# Fitting a nanobody to a ketosteroid isomerase-like protein

A tyrosine on a helix, offering both an aromatic ring and a hydroxyl, marks this site on a ketosteroid isomerase-like protein from Solirubrobacter. The surrounding loops mix charged and aromatic side chains.

Target sequence: MDLHPAMAGHLHAVTQDAHALRDVWATDGVLEFPYATADMTARIEGVDALVAYFDGARRWGDWTFTLVDEVQDEARRLIVAEIHAEAVWVETGRPYVQDYVIWMRLDEAGRIRSWREYWDKARV

Starting nanobody (VHH) sequence: QVQLQESGGGLVQAGGSLRLSCKASGITFSYYIMTWYRQAPGKERELVALIPSSGTIYTVDSVKGRFTISRDNVQNTVYLEMNNLKPEDTAVYYCNADLGFNAPGYWGQGTQVTVSS

The two are predicted to dock like this:
């Protein structure tokens, strides 16, 4: 079972080359972190902001992502995926293990318009 | 104890300039993405400009060419140079420090900028 291409493109971009987000995202797309607490970034609007944010976010490396399960609704251009992720904190090698739920909506051109990312804060 | 302290706000006439500063203590400043946000009364907090330790700087379109973000990693300070101010720039401006990838970050208390016509 393979990740949806736009989802795979996003995950590759945010971990390897943030400038590639422009190939995958709608210009006015929005990324949200609904479980973010007041001390976390909760919302990023627009592909230019996304590129700058993820180009600077370099504390975790050696990312791997495994699709656990997904549901697609073509009429709504919606993909909901469960993704297992593993990484390490670059400076210490401390392991990071996370299970994400992603609600992704695409525009008519197949570019990401909305990405809502849910994670377990206790694992951070 | 981590602190982000904004300063430099105030009342200014349209067309004027202000320089905001945000001094950080209690963090390893160079690890953090530094961001200026603003919140006008009755509106949601919006991102204004973002500067990572290295890499791509971002400034929102509505202030592009008028506002410039910069940082001094020796003094642990991020700046927002605001030129050609407009009444719609009136807001509380907040400094944020963020590690990315769902990590906890920090917020300052905010500094008021008021632009009169």
């Amino acid at each position: 079972m393979d990740l949806h291409p736009a989802m795979a493109g996003h995950l590759h971009a945010v971990t390897q080359d943030a400038h590639a987000l422009r190939d995958v995202w709608a210009t006015d797309g929005v990324l949200e972190f609904p479980y973010a607490t007041a001390d976390m970034t909760a919302r990023i609007e627009g592909v230019d902001a996304l590129v700058a944010y993820f180009d600077g976010a370099r504390r975790w490396g050696d990312w791997t992502f495994t699709l656990v399960d997904e549901v697609q609704d073509e009429a709504r251009r919606l993909i909901v995926a469960e993704i297992h992720a593993e990484a390490v904190w670059v400076e210490t090698g401390r392991p990071y293990v996370q299970d994400y739920v992603i609600w992704m909506r695409l525009d008519e051109a197949g570019r990401i318009r909305s990405w809502r990312e849910y994670w377990d804060k206790a694992r951070v | 104890q981590v602190q982000l302290q904004e300063s430099g706000g105030g009342l200014v006439q349209a067309g004027g300039s202000l320089r905001l500063s945000c001094k950080a203590s209690g963090i390893t400043f160079s690890y953090y993405i530094m961001t200026w946000y603003r919140q006008a009364p009755g509106k949601e907090r919006e991102l204004v400009a973002l500067i990572p330790s290295s890499g791509t700087i971002y400034t929102v379109d509505s202030v592009k060419g008028r506002f410039t973000i910069s940082r001094d990693n020796v003094q642990n300070t991020v700046y927002l140079e605001m030129n050609n101010l407009k009444p719609e720039d009136t807001a509380v401006y907040y400094c944020n420090a963020d590690l990315g990838f769902n990590a906890p970050g920090y917020w300052g208390q905010g500094t008021q900028v008021t632009v009169s016509s």

All structures and outcomes here are computed predictions, plausible but untested by experiment. Numbering runs sequentially along each chain and follows no antibody scheme.

At the start, the binder's CDR3 hydrogen-bonds through Asp98 to target Thr41 and Tyr53, and places Phe101 among hydrophobic target residues. CDR2 lies along the target from Asp48 to Gly56, while CDR1 reaches target Tyr53, Arg59 and Glu91. Each round makes substitutions in the parent sequence, meaning the best design so far, and is compared with it.

## Round 1

What does G55A + D98N, in CDR2 and CDR3, do to the design?

Result: It ranks far lower, and the parent stays. Binder Gly55 only grazes target Asp55, whereas Asp98 hydrogen-bonds to target Thr41 and Tyr53. The variant cannot be placed reliably on the target. Replacing the carboxylate with an amide may weaken those bonds, but the alanine could also be responsible.

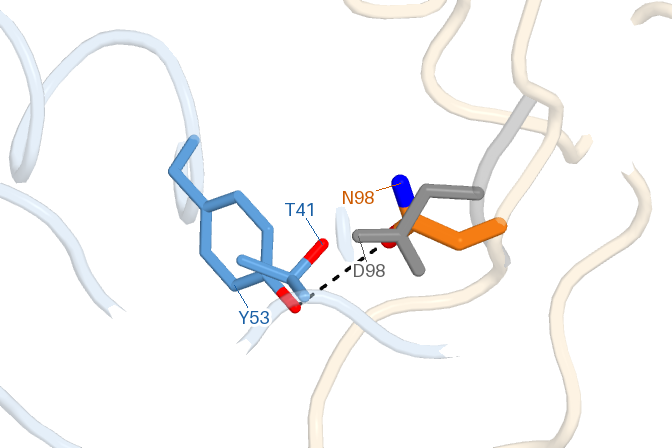
D98N beside target Thr41 and Tyr53, with the old side chain gray, the new one orange and target residues blue. Throughout, dashed lines are the polar contacts of just the one model drawn; the discussion ignores those that don't recur across predictions.

## Round 2

What happens when CDR3 glycines acquire side chains in G100S + G105R?

Result: Predicted binding is greatly reduced, so neither is kept. In the parent, Gly100 lies just within reach of target Tyr53 and Ala57, and Gly105 bonds backbone to backbone with target Asp39. No dependable complex emerges for the variant. Crowding or lost loop flexibility is plausible at either position.

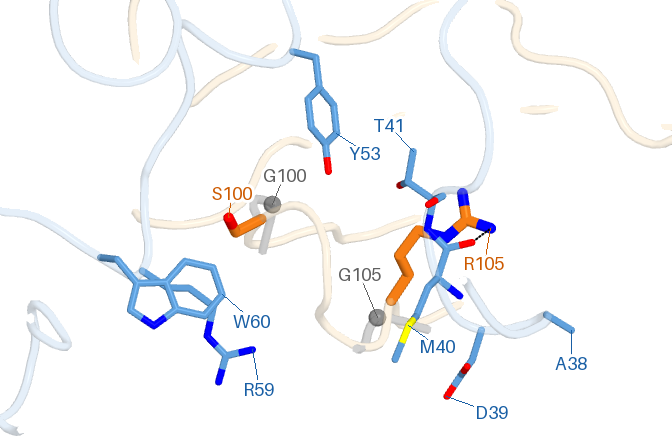
G100S + G105R, with target residues including Asp39, Met40, Tyr53 and Arg59.

## Round 3

How does L99R + F101P, in the middle of CDR3, fare?

Result: The pair ranks far higher and becomes the parent sequence. Binder Arg99 keeps leucine's contact with target Arg59 and adds a salt bridge to target Glu91. Binder Phe101 rests against target Val14, Phe54, Ala57, Trp60 and Trp63; proline instead meets target Phe33, Tyr53 and Phe54, and its backbone hydrogen-bonds to Arg59. In CDR2, Ser54 gains a bond to the backbone of target Asp55, while Thr56 loses its backbone bond to that residue.

Charge pairing and a stiffer loop nestled against aromatic rings may both help, though their contributions cannot be separated here.

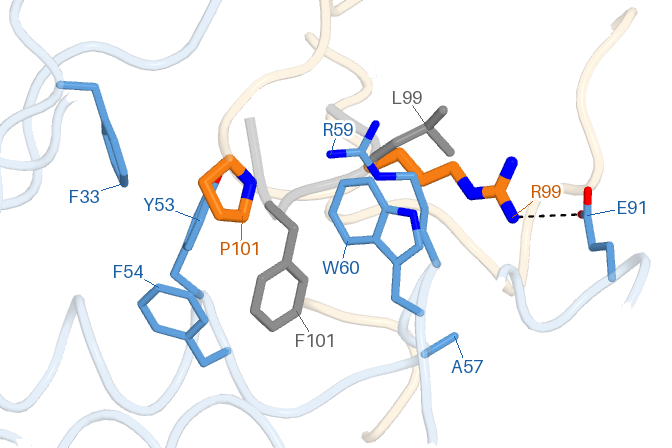
L99R + F101P, with target residues including Phe33, Tyr53, Phe54, Arg59 and Glu91.

## Round 4

What follows when P101L replaces the ring with a branched chain?

Result: The design ranks lower, and proline stays. Leucine touches target Trp60 but gives up proline's contacts with target Phe33, Tyr53, Phe54 and Arg59. The backbone of binder Gly100 also loses its bond to Tyr53. This suggests that shape matters here beyond hydrophobicity alone.

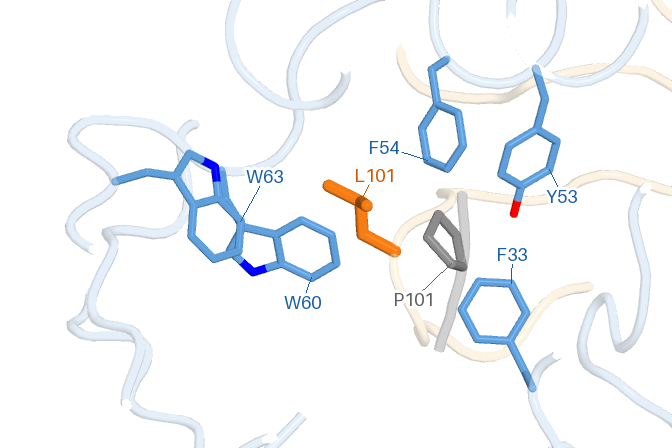
P101L among target Phe33, Tyr53, Phe54, Trp60 and Trp63.

## Round 5

How does Y58R + P101V, spanning CDR2 and CDR3, compare with the parent?

Result: It is predicted to be severely damaging and is dropped. The parent's Tyr58 lies against target Asp48 and Ala49, and its Pro101 against the target's aromatic cluster. Arginine might seem a natural partner for Asp48, but the variant has no trustworthy placement in which to examine that pairing or assign blame.

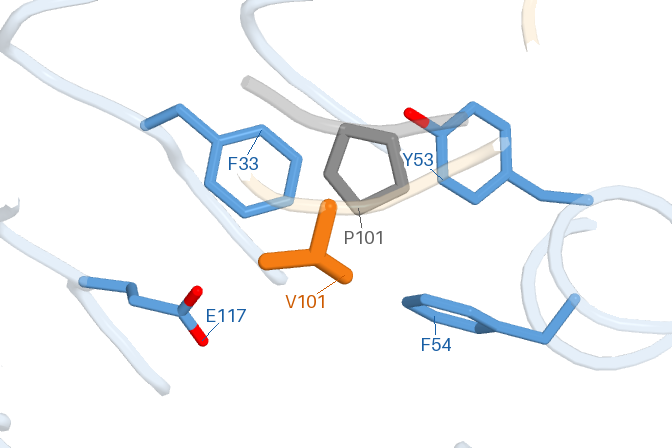
P101V with target Phe33, Tyr53, Phe54 and Glu117.

## Round 6

What if P101F + N102P moves the proline one step along CDR3?

Result: Predicted binding is reduced, and the parent stands. Binder Phe101 contacts target Phe33 and Trp119, with a backbone bond to target Tyr53 in place of the one to Arg59. Binder Pro102 keeps asparagine's contact with Trp119 and adds target Trp60 and Val124. Binder Gly100, however, loses its bond to Tyr53. The new packing apparently does not make up for what is displaced.

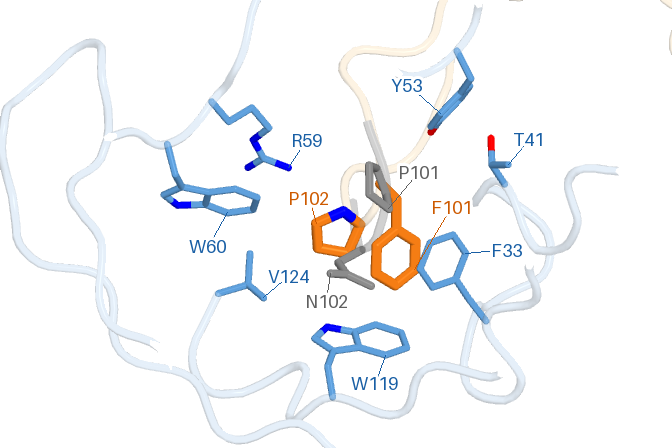
P101F + N102P, with target residues including Phe33, Tyr53, Trp60, Trp119 and Val124.

## Round 7

What is the effect of D98Q + G100S in CDR3?

Result: The variant ranks far lower and is discarded. Binder Gln98 still bonds to target Thr41 but loses aspartate's bonding and packing with target Tyr53. Binder Ser100 merely brushes target Arg59 and lacks glycine's backbone bond to Tyr53. Weaker engagement of that tyrosine is a likely cause, to which either substitution could contribute.

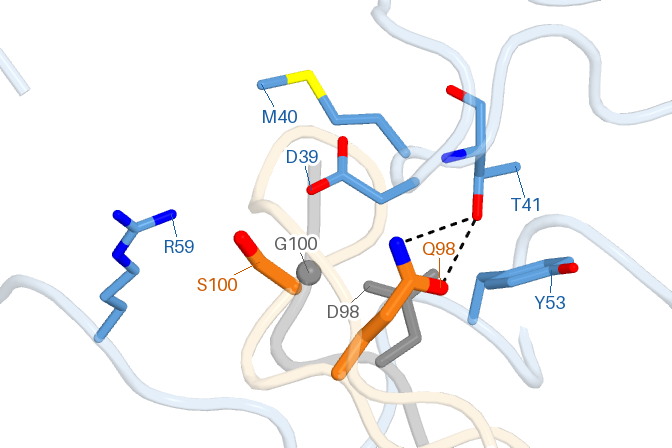
D98Q + G100S near target Asp39, Met40, Thr41, Tyr53 and Arg59.

## Round 8

What does removing a CDR1 hydroxyl with Y31F do?

Result: Predicted binding is essentially unchanged, and the parent keeps tyrosine. Either ring rests against target Glu91, so the hydroxyl appears dispensable in this parent. Binder Pro104 loses contact with target Met40 at no evident cost.

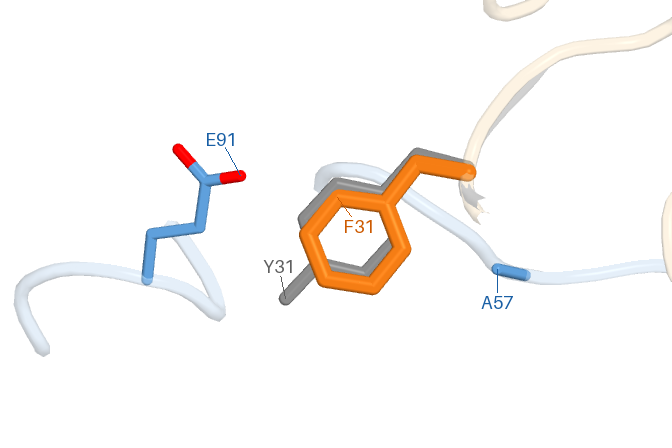
Y31F beside target Ala57 and Glu91.

## Round 9

How does CDR3 respond to the aromatic side chain of D98W?

Result: The substitution is predicted to be highly damaging, and aspartate stays. The parent bonds to target Thr41 and Tyr53 from this position, whereas the variant finds no convincing arrangement on the target. A bulky indole probably cannot fill the role of a small hydrogen-bond acceptor, a reading consistent with rounds 1 and 7.

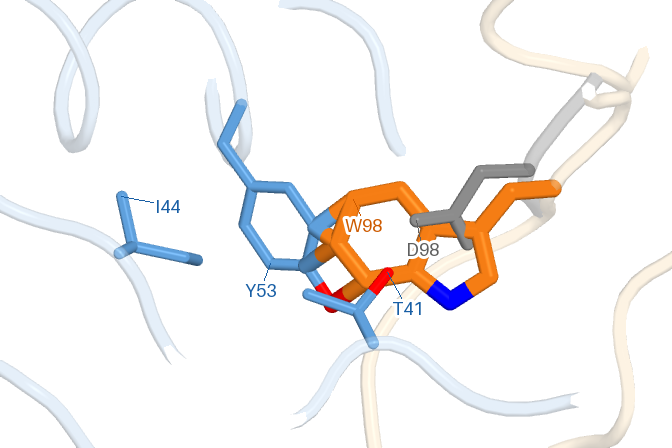
D98W with target Thr41, Ile44 and Tyr53.

## Round 10

Where does S54A + P101Y, in CDR2 and CDR3, rank?

Result: It ranks far lower and is not carried forward. Binder Ala54 loses serine's hydrogen bonds to the side chain and backbone of target Asp55. Binder Tyr101 meets target Phe33, Phe54 and Glu117 and bonds through its backbone to target Tyr53, but proline's bond to target Arg59 disappears, as does binder Gly100's bond to Tyr53. Losses in either loop could explain the drop.

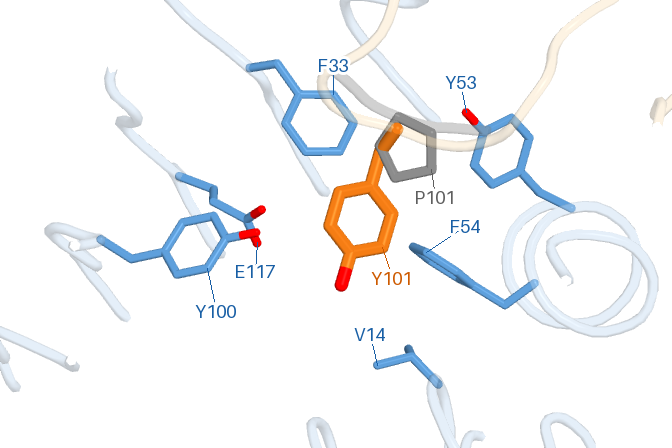
P101Y, with target residues including Phe33, Tyr53, Phe54 and Glu117.

## Round 11

What happens with G105H, near the end of CDR3?

Result: Predicted binding is improved, and His105 joins the parent sequence. It preserves glycine's backbone bond to target Asp39, adds packing against target Asp39 and Met40, and hydrogen-bonds to target Thr41. The flat, polar imidazole seems well suited to this loop.

Elsewhere, binder Arg99 bonds to the backbone of target Ala57 and binder Asn102 engages target Arg59 and Val124. Binder Gly100 loses its bond to target Tyr53, so that bond appears not to be essential. Round 2 evidently does not mean that position 105 needs glycine.

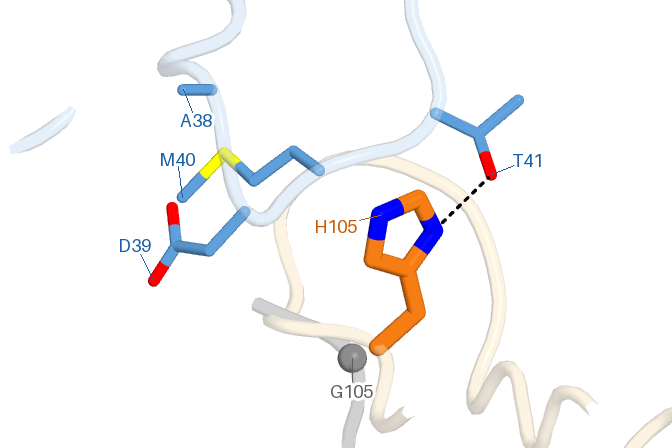
G105H alongside target Ala38, Asp39, Met40 and Thr41.

## Round 12

What does enlarging a CDR1 side chain through I33W do?

Result: The design ranks far lower, leaving the parent in place. Binder Ile33 sits against target Tyr53; with tryptophan, the complex is too uncertain to interpret. The space beside the helix may be too tight for an indole.

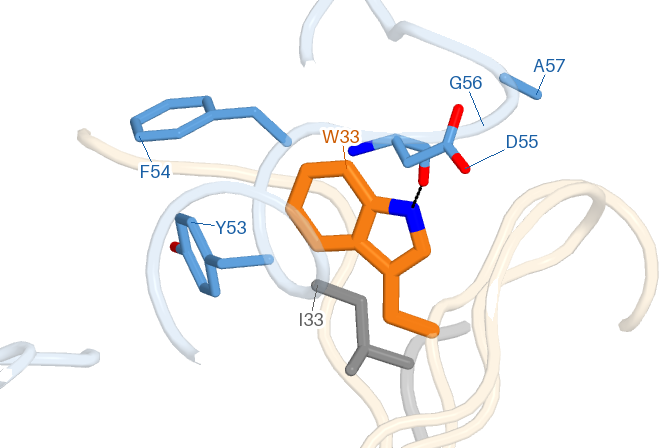
I33W with the target stretch from Tyr53 to Ala57.

## Round 13

How does N102V, a polar-to-nonpolar change in CDR3, fare?

Result: It is predicted to be tolerated, ranking about the same, and is not adopted. Valine loses asparagine's hydrogen bonds to target Arg59 and Trp119 but still packs against target Trp119 and Val124. Packing may be what matters here, or new contacts between binder His105 and target Thr41 may compensate.

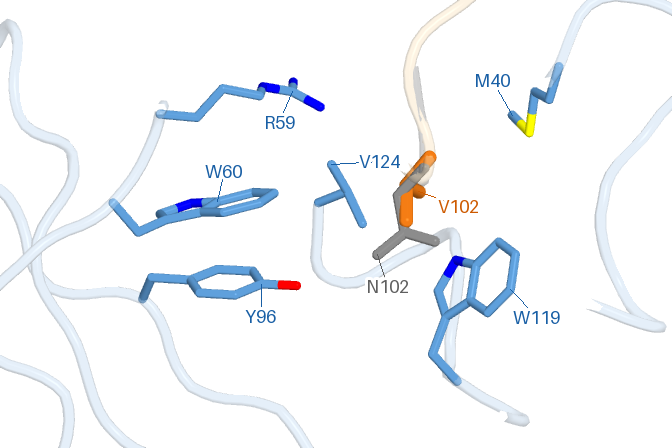
N102V, with target residues including Arg59, Trp60, Trp119 and Val124.

## Round 14

What comes of placing an acid in CDR2 with S54E?

Result: Predicted binding is sharply reduced, so serine remains. Serine hydrogen-bonds to the backbone and side chain of target Asp55, while glutamate only skims target Asp55 and Gly56. Lost bonds and repulsion between carboxylates probably outweigh a new bond from binder Thr56 to target His19.

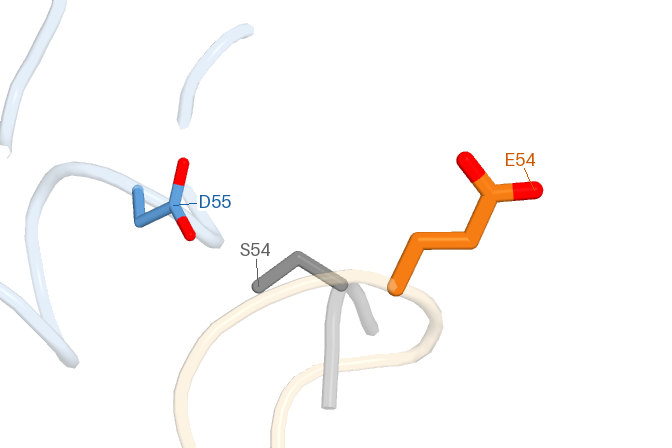
S54E next to target Asp55.

## Round 15

What if P52G removes a side chain from CDR2?

Result: The change is predicted to be advantageous and enters the parent sequence. Proline presses against target Ala52 and Asp55, which glycine hardly reaches, so direct contacts do not explain the gain. Binder Ser54, however, adds a backbone-to-backbone bond with Asp55. A more flexible loop may allow that closer fit.

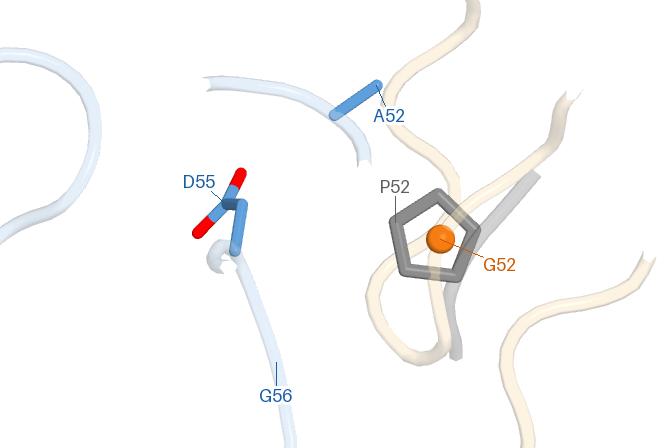
P52G near target Ala52, Asp55 and Gly56.

## Round 16

What is the effect of a smaller, polar CDR1 residue in I33T?

Result: The variant ranks lower, and isoleucine stays. Threonine trades packing against target Tyr53 for a hydrogen bond to its backbone. Binder Arg99 regains a salt bridge to target Glu91, absent in this parent, but loses its bond to target Ala57. Together with round 12, this suggests a preference for a medium-sized hydrophobic side chain.

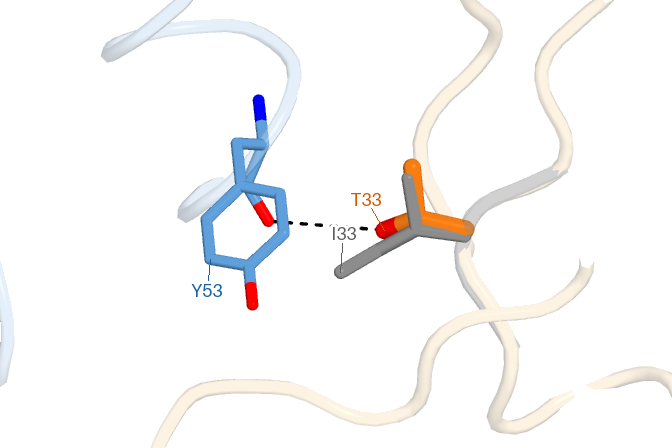
I33T beside target Tyr53.

## The final design

The best design is the one from round 15. It carries P52G + L99R + F101P + G105H, ranks far higher than the start and has a confidently predicted interface.

Final sequence: QVQLQESGGGLVQAGGSLRLSCKASGITFSYYIMTWYRQAPGKERELVALIGSSGTIYTVDSVKGRFTISRDNVQNTVYLEMNNLKPEDTAVYYCNADRGPNAPHYWGQGTQVTVSS

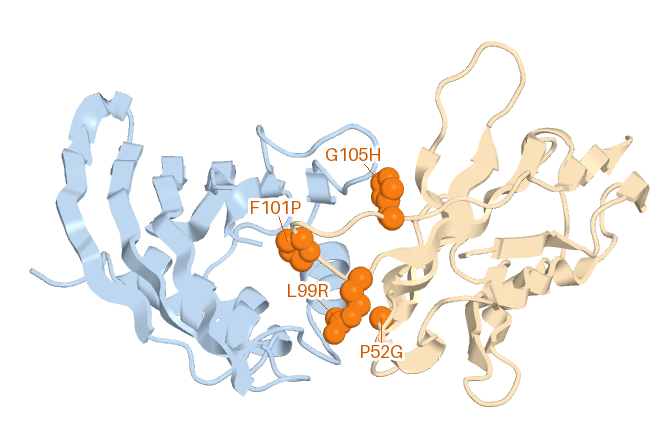
The whole final complex, with the target pale blue, the binder pale orange and side chains that differ from the start as orange spheres.

## What this target wants from a binder

The predictions favor surrounding target Tyr53 with compact side chains: isoleucine at binder position 33 for packing, aspartate at 98 for bonds to Tyr53 and target Thr41, and proline at 101, which also meets target Phe33 and Phe54. Arginine at 99 accompanies that proline, although its own contribution is never isolated.

On the flanks, they favor histidine at binder position 105 against the target loop from Asp39 to Thr41, and serine at 54 bonding to target Asp55, with glycine nearby at 52. Binder position 31 accepts tyrosine or phenylalanine, and 102 accepts asparagine or valine.

They disfavor tryptophan at binder positions 33 and 98, threonine at 33 and glutamate at 54. Every variant that replaces Asp98, Ser54 or Pro101 ranks lower, though many carry a second substitution, so these are the binder residues that the predictions most consistently favor keeping.